Reshaping a minibinder for a YdcF family protein

The starting design is a 63-residue minibinder, modelled against a YdcF family protein from Chitinophaga solisilvae, possibly a single domain of it. All structures and binding effects here come from calculation, not experiment.

Target: MKGIILCLGAPNDDAGNLSRQALDRLQTVAAIYRSNPDLQIACTGGKGIHFNNTALPHYIYAHRYLLQQEIPAAAFTFTVDSANTAEDFRLSAPHIHTLQPEVLIVLTSDFHIPRARLLHNKYTGYPRTLFWPAPSGISAEEMAQLLAHEQRAIAAIEKS

Starting design: MDYYEELTEKEKKAIQKFLEKVKKLKKLTIIEKLRLALDDFPDDYSEYFYTGMIQVIEKEMKK

The two are predicted to dock like this:
């Protein structure tokens, strides 16, 4: 297997509409796939309070978007019903270690990369892993708030 | 966030030299470039070295 893009889930609203964060990530996935159609795509994200309160897992909405972008269903490999980033990596680990991709691309929002890296190392630990920072289309004020949250979350991980 | 800009000048130069080298060799897919990068660079570079390289590659994907 040449490579897997592991696209970390982001929130959707109660109608199943993808958030800006989710769209920014998935738009980057689609761009990568178009120039590398031998890659496989794994979308994470099930249900969770403040993440996805709908009847369907988040990865269903992500798959629908990618299909609308003309990514073939054959490009999808696995999904995980994760409620948070730690579960993204813990539940993905057996799939990744079984599939043995020559490269694993962990794709998430640019501000989220440091926490994704720590949680991947803790729960997946796949040696041929790269972290792809999807550009975020948000204001400087919103970015500052997200970075402050990320700092606190990273500190909590490092204490545990 | 701009991971590339936070790299050292040594790291930035290494990325540019690597990308120029692979451009001269053959038209490579993104995955082929990343596989070569994983094989070619020592463990001494910062933890965001590859993420910075990806940002340079990503800017080139925008046309």
């Amino acid at each position: 297997m040449k490579g897997i893009i592991l696209c970390l889930g982001a929130p959707n609203d109660d109608a199943g509409n993808l958030s800006r964060q989710a769209l920014d990530r998935l738009q980057t996935v689609a761009a990568i796939y178009r120039s590398n159609p031998d890659l496989q795509i794994a979308c994470t994200g099930g249900k969770g309070i403040h993440f996805n309160n709908t009847a369907l897992p988040h990865y269903i909405y992500a798959h629908r978007y990618l299909l609308q972008q003309e990514i073939p269903a054959a490009a999808f490999t696995f999904t995980v019903d994760s409620a948070n980033t730690a579960e993204d990596f813990r539940l993905s680990a057996p799939h990744i270690h079984t599939l043995q991709p020559e490269v694993l691309i962990v794709l998430t929002s640019d501000f989220h990369i440091p926490r994704a890296r720590l949680l991947h190392n803790k729960y997946t630990g796949y040696p041929r892993t790269l972290f792809w920072p999807a550009p975020s289309g948000i204001s400087a004020e919103e970015m500052a708030q997200l970075l402050a949250h990320e700092q606190r979350a990273i500190a909590a991980i490092e204490k545990s | 966030m701009d991971y590339y800009e936070e790299l050292t000048e040594k790291e930035k130069k290494a990325i540019q030299k690597f990308l120029e080298k692979v451009k001269k060799l053959k038209k490579l897919t993104i995955i082929e470039k990343l596989r070569l990068a994983l094989d070619d660079f020592p463990d001494d570079y910062s933890e965001y070295f590859y993420t910075g390289m990806i940002q340079v590659i990503e800017k080139e994907m925008k046309k």

The binder's second and third helices lie across target strands bearing Val103, Leu130, Trp132 and Pro133. Its N-terminus and the loop before its third helix reach a helical patch around the target's Asp110 and Ile113. Salt bridges run to the target's Glu102, Arg117 and Arg128. Each design below mutates the binder and is compared with the best so far, the working design.

1. What does tyrosine 50 to valine do? This third-helix tyrosine rests against the target's Leu130. Predicted binding is unchanged, and the tyrosine stays. Valine only grazes Leu130, which suggests that the ring's contact adds little.

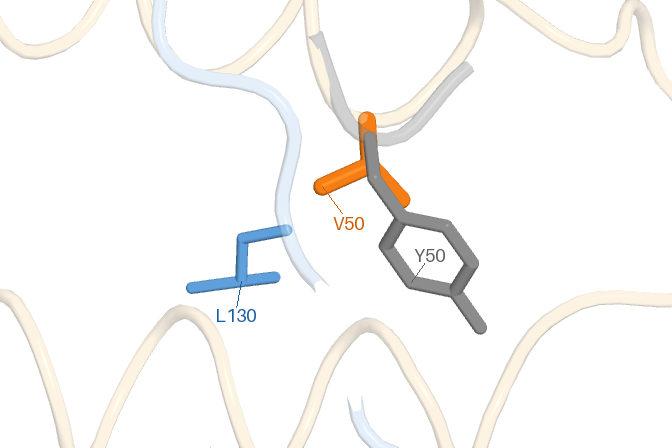
Tyrosine 50 to valine beside the target's Leu130, with the old side chain in gray, the new one in orange and target residues in blue. Dashes in these pictures mark polar contacts in a single prediction; the text follows the consensus of the predictions, so the two can differ.

2. How about glutamate 58 to arginine? Farther along that helix, the glutamate lies against the target's Trp132. Predicted affinity is higher, making this the working design. Arginine keeps that contact and reaches the target's Pro135 too; its length and positive charge may suit these ring-shaped side chains.

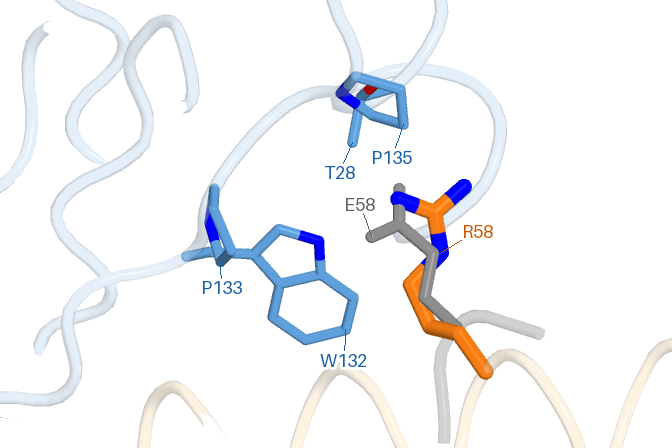
Glutamate 58 to arginine, with the target's Trp132, Pro133 and Pro135.

3. What if glutamate 47 to aspartate, glutamine 55 to phenylalanine and arginine 58 to glutamate come together? The old residues touch, respectively, the target's Arg117 (through a salt bridge), Pro133, and Trp132 with Pro135. The calculation strongly disfavors this design. Aspartate loses the bridge and phenylalanine scarcely meets Pro133. Glutamate hydrogen-bonds to Trp132 but undoes the previous mutation, probably accounting for some of the drop.

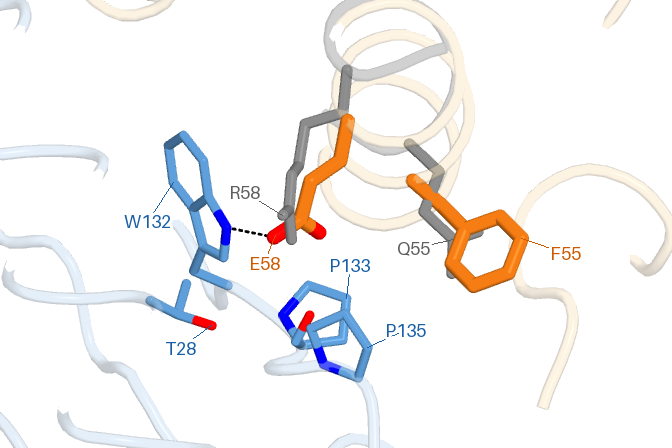
Arginine 58 to glutamate and glutamine 55 to phenylalanine, near the target's Trp132, Pro133 and Pro135.

4. What happens with tyrosine 48 to glutamine? From its loop, the tyrosine covers the target's Ile113 and Pro114. The design is predicted to bind far worse. Glutamine leaves both and merely brushes the target's Arg117. This nonpolar patch seems to need a broad ring over it.

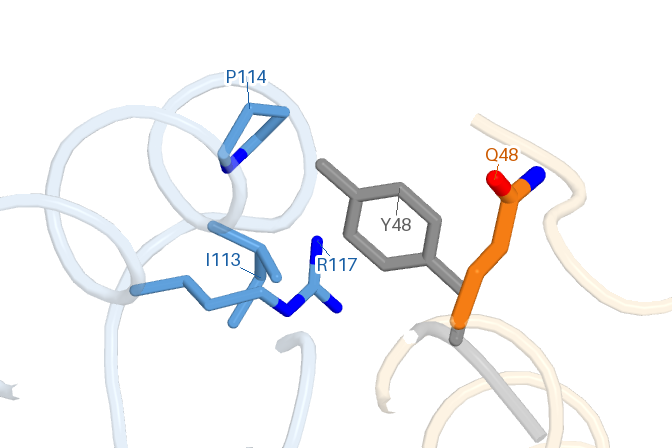
Tyrosine 48 to glutamine, with the target's Ile113, Pro114 and Arg117.

5. How do arginine 35 to histidine and aspartate 39 to proline fare? These second-helix residues form salt bridges with the target's Glu102 and Arg128, respectively. Predicted binding is greatly reduced, with no reliable placement of the binder. Neither replacement is likely to keep its bridge, and proline may distort the helix, though these effects cannot be separated.

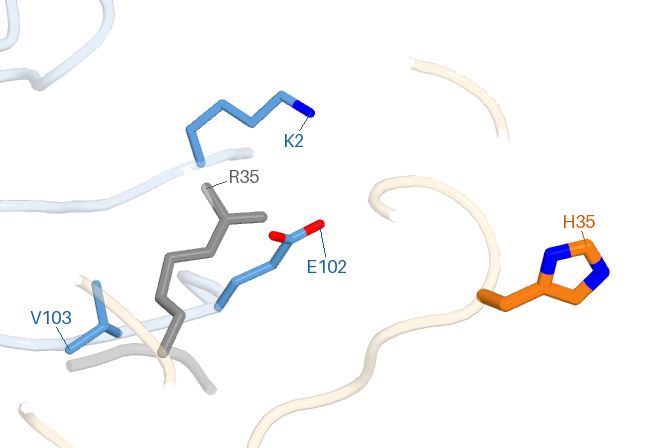
Arginine 35 to histidine, laid onto the earlier pose beside the target's Lys2, Glu102 and Val103.

6. What comes of isoleucine 30 to methionine? The isoleucine, early in the second helix, leans on the target's Trp132. Predicted affinity is about level, so isoleucine remains. Methionine touches the same ring, suggesting that another nonpolar side chain can serve.

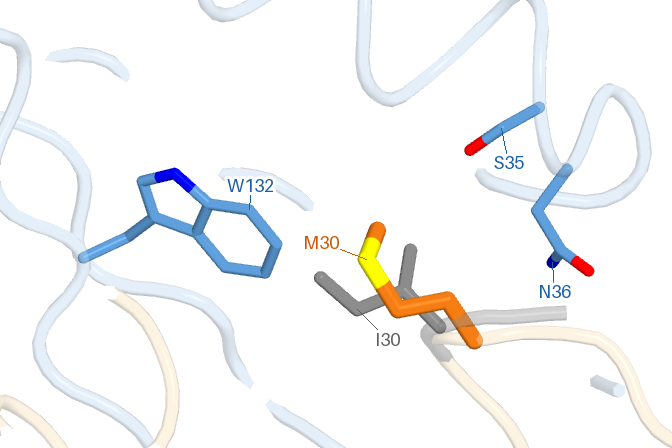
Isoleucine 30 to methionine, near the target's Ser35, Asn36 and Trp132.

7. What about methionine 1 to glutamine, leucine 34 to proline and tyrosine 50 to phenylalanine? The methionine nestles against the target's Asp110, Phe111 and Leu147. The leucine meets the target's Leu130 and Trp132, and the tyrosine also meets Leu130. This is expected to be a much weaker binder, and its position is uncertain. Since position 50 tolerates valine, the likelier causes are proline within a helix and polar glutamine in a largely oily site.

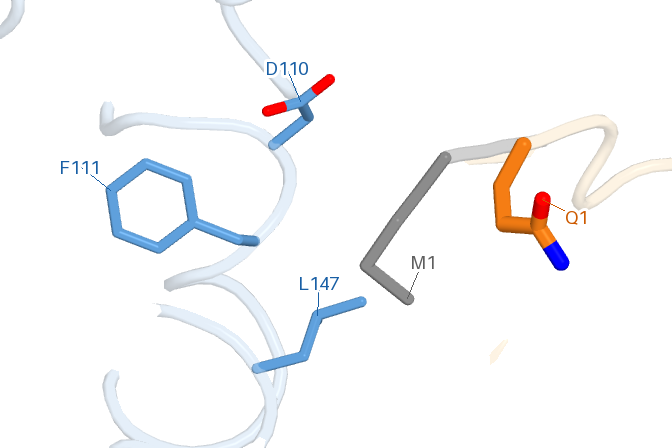
Methionine 1 to glutamine, overlaid on the earlier pose with the target's Asp110, Phe111 and Leu147.

8. Where do tyrosine 3 to isoleucine and isoleucine 31 to serine lead? The tyrosine hydrogen-bonds to the target's Asp110 backbone and touches its Ile113 and Pro133. The isoleucine sits among the target's Ile32, Asn36 and Leu39. Predicted affinity is far lower, and no dependable arrangement emerges. Losing the tyrosine's hydroxyl and ring, losing nonpolar bulk at 31, or both could be responsible.

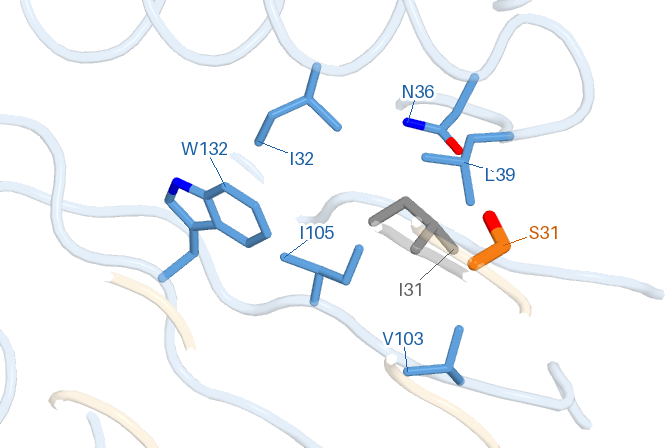
Isoleucine 31 to serine, among target residues including Ile32, Asn36 and Leu39.

9. What is the effect of threonine 29 to valine? Just before the second helix, this threonine hydrogen-bonds to the target's Asn36. The design is heavily disfavored by the calculation, which cannot settle on how it docks. Valine is similar in size but lacks the hydroxyl, so that group probably matters, whether for bonding to Asn36 or for capping the binder's helix.

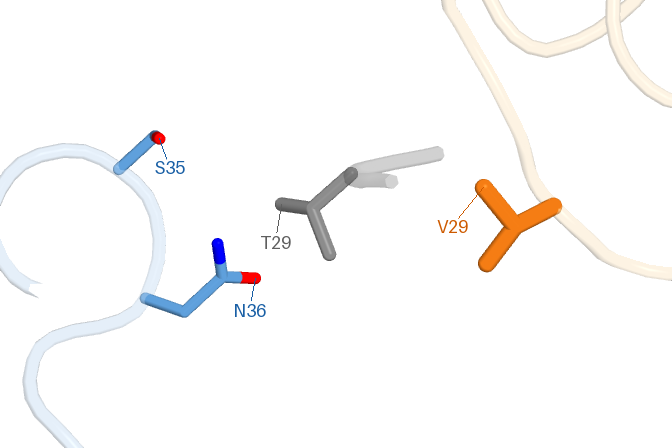
Threonine 29 to valine, superimposed on the earlier pose next to the target's Ser35 and Asn36.

10. What follows from arginine 35 to lysine and glutamate 47 to lysine? The arginine pairs with the target's Glu102 but lies near its positive Lys2, while the glutamate pairs with the target's Arg117. Predicted binding is improved, and both mutations enter the working design. The binder's Lys35 keeps the bridge and hydrogen-bonds to Lys2's backbone, possibly a more comfortable fit. Its Lys47 puts like charges together at Arg117, so the contacts there explain no gain. Neither mutation can be credited alone.

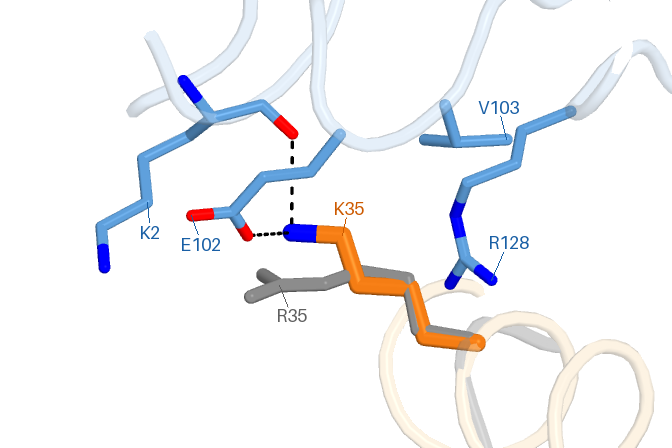
Arginine 35 to lysine, with the target's Lys2, Glu102, Val103 and Arg128.

11. How does the binder respond to tyrosine 48 to leucine, threonine 51 to aspartate and arginine 58 to glutamine? The tyrosine covers the target's Ile113 and Pro114, the threonine hydrogen-bonds to its Phe131 backbone, and the arginine spans its Trp132 and Pro135. Predicted binding is sharply reduced. Aspartate pairs with the target's Arg117 and glutamine bonds to its Pro133 backbone, but leucine finds no lasting contact. The bond to Phe131 goes, as do the N-terminal bonds to the target's Asp110. Design 4 makes the missing tyrosine a plausible contributor.

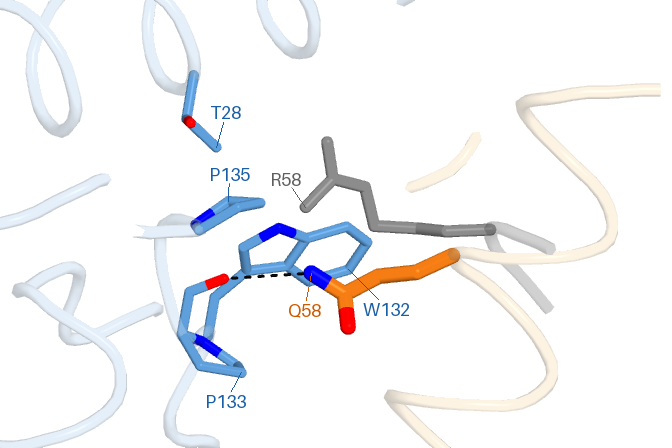
Arginine 58 to glutamine, beside the target's Trp132, Pro133 and Pro135.

12. What about isoleucine 31 to leucine, arginine 58 to histidine and lysine 62 to valine? The isoleucine touches the target's Ile32, Asn36, Leu39 and Trp132, the arginine lies on Trp132 and Pro135, and the lysine has no consistent partner. The calculation favors this combination, which becomes the working design. Leucine shifts toward the target's Met1, Gly3 and Val103 while keeping Leu39. Histidine adds a hydrogen bond to Trp132 and reaches the target's Thr28; valine stays clear. A closer fit at 31 or 58 may explain the gain, which comes even as the binder's Lys35 loses its salt bridge.

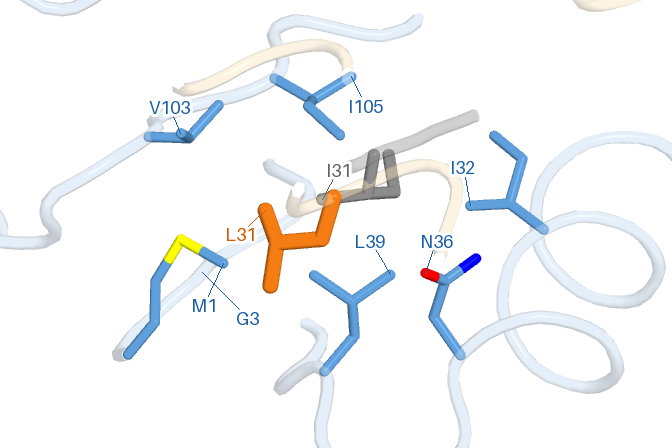
Isoleucine 31 to leucine, among target residues including Met1, Gly3, Leu39 and Val103.

13. What do methionine 1 to isoleucine and leucine 31 to tryptophan bring? The methionine contacts the target's Asp110, Phe111 and Leu147; the leucine meets its Met1, Gly3, Leu39 and Val103. The result is expected to be a weaker binder. Isoleucine keeps its site and adds the target's Met143. Tryptophan reaches the target's Lys2 and Glu102, but the target's Met1 loses touch with binder positions 31, 32 and 35. The large ring may crowd this corner, though it is not tested alone.

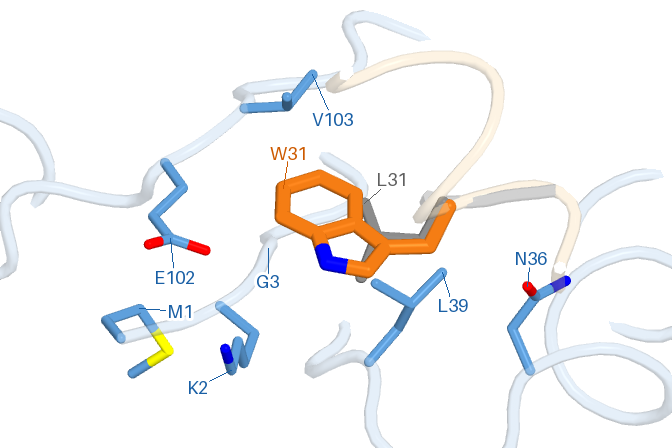
Leucine 31 to tryptophan, with the target's Met1, Lys2, Leu39, Glu102 and Val103.

14. Does leucine 38 to isoleucine change anything? This second-helix leucine sits against the target's Val103, Arg128 and Leu130. Predicted binding is essentially unchanged, and leucine is retained. Isoleucine meets the same residues, so either shape appears to fit.

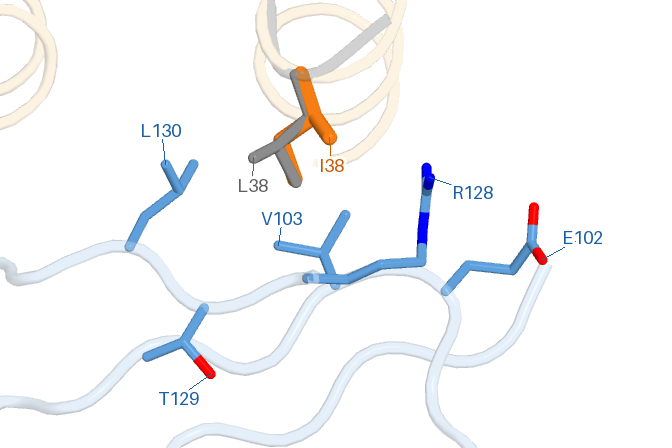
Leucine 38 to isoleucine, beside the target's Val103, Arg128 and Leu130.

15. And aspartate 40 to glutamate? The aspartate, also in the second helix, has no sustained contact with the target. Predicted affinity holds steady, so the working design stands. Glutamate keeps the charge and likewise stays off the interface.

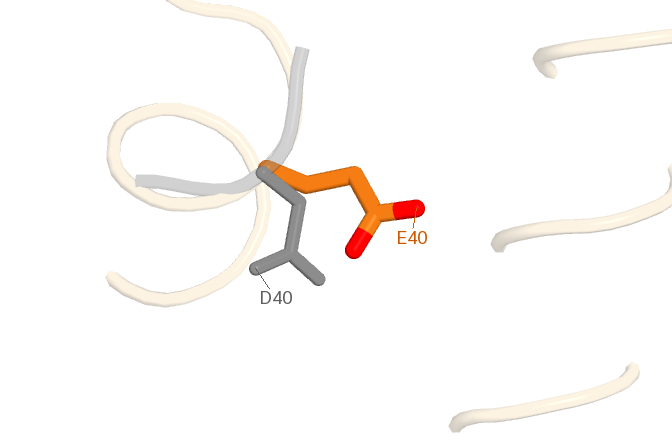
Aspartate 40 to glutamate, with no target residue near enough to draw.

16. What if leucine 38 to isoleucine joins lysine 47 to aspartate and valine 56 to alanine? The leucine touches the target's Val103, Arg128 and Leu130, the lysine lies against its Arg117, and the valine is off the interface. This design is predicted to bind worse. Aspartate gains a bridge to Arg117, but isoleucine keeps only Leu130, and the binder's Asp39 loses its bridge to Arg128. Isoleucine alone is neutral, which points to the other mutations or the combination.

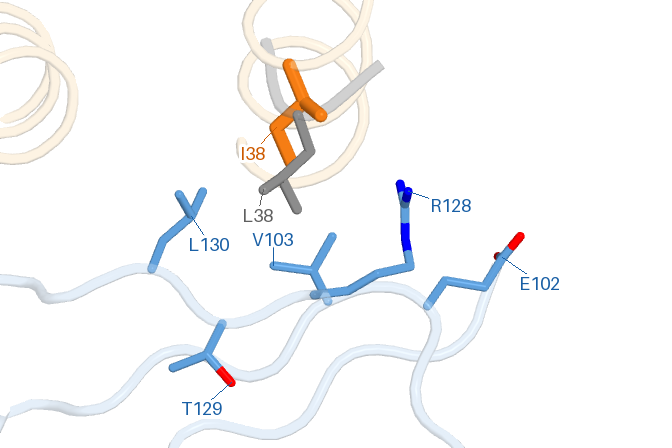
Leucine 38 to isoleucine in the combined design, near the target's Val103, Arg128 and Leu130.

17. How does isoleucine 30 to arginine turn out? The isoleucine touches the target's Trp132, and its backbone hydrogen-bonds to the target's Asn36. Predicted affinity is much lower. Arginine still meets Trp132, but the backbone bond disappears and the binder's N-terminal contacts shift. Since methionine is tolerated, a long, charged side chain probably suits this spot poorly.

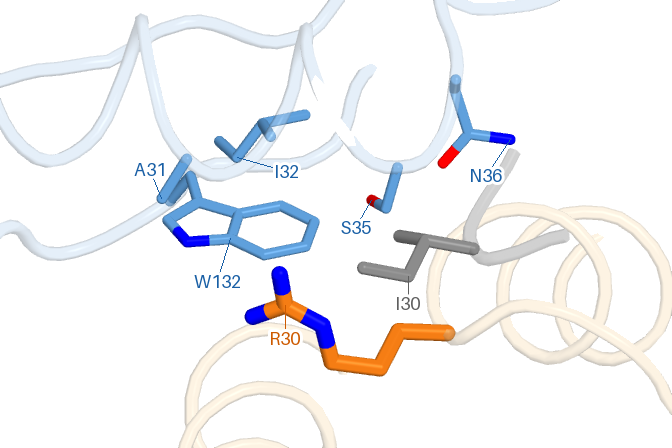
Isoleucine 30 to arginine, with target residues including Ile32, Asn36 and Trp132.

18. What does lysine 47 to arginine do? The lysine rests against the target's similarly charged Arg117. The calculation shows no real preference, and lysine stays. Arginine makes the same contact, suggesting that the two are interchangeable here.

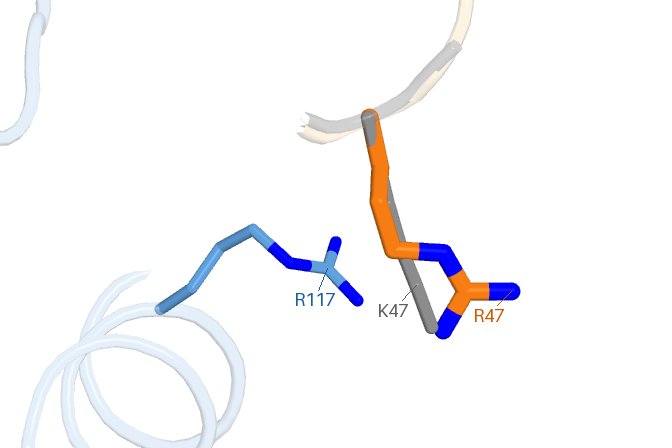
Lysine 47 to arginine, next to the target's Arg117.

Design 12 is the best overall and is predicted to bind far better than the start, with a confidently modelled interface. It differs at binder residues Leu31, Lys35, Lys47, His58 and Val62.

Final design: MDYYEELTEKEKKAIQKFLEKVKKLKKLTILEKLKLALDDFPDDYSKYFYTGMIQVIHKEMVK

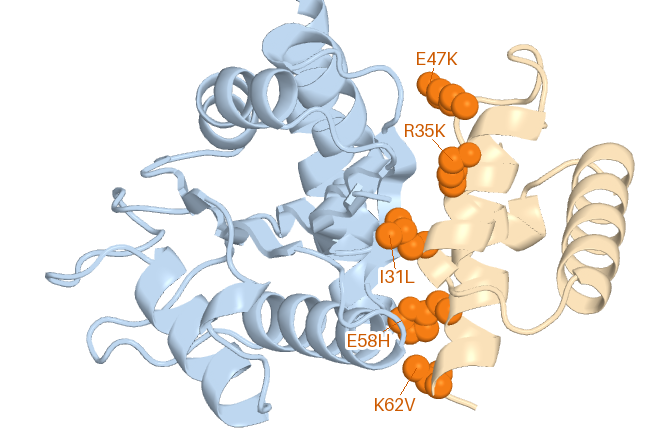
The whole final complex, with the target in pale blue, the binder in pale orange and side chains that differ from the start as orange spheres.

So what does this target want? The predictions favor nonpolar cover for its strands, supplied by binder positions 30, 31, 34, 38 and 54, with Met1 and Tyr3 holding the patch around the target's Asp110 and Thr51 bonding to the target's Phe131 backbone. The clearest single-mutation evidence supports tyrosine at 48 over the target's Ile113 and Pro114, threonine at 29 beside its Asn36, and a nonpolar residue at 30. At 58, arginine is favored over glutamate beside the target's Trp132. Histidine there, leucine at 31 and lysine at 35 and 47 are favored only as parts of combinations.

Binder positions 38, 40 and 50 tolerate the swaps tried singly, and a salt bridge to the target's Arg117 appears dispensable. The predictions argue against removing the ring at 48 or the hydroxyl at 29, and against arginine at 30. More tentatively, they discourage proline in the second helix and either a tiny polar or a very bulky side chain at 31.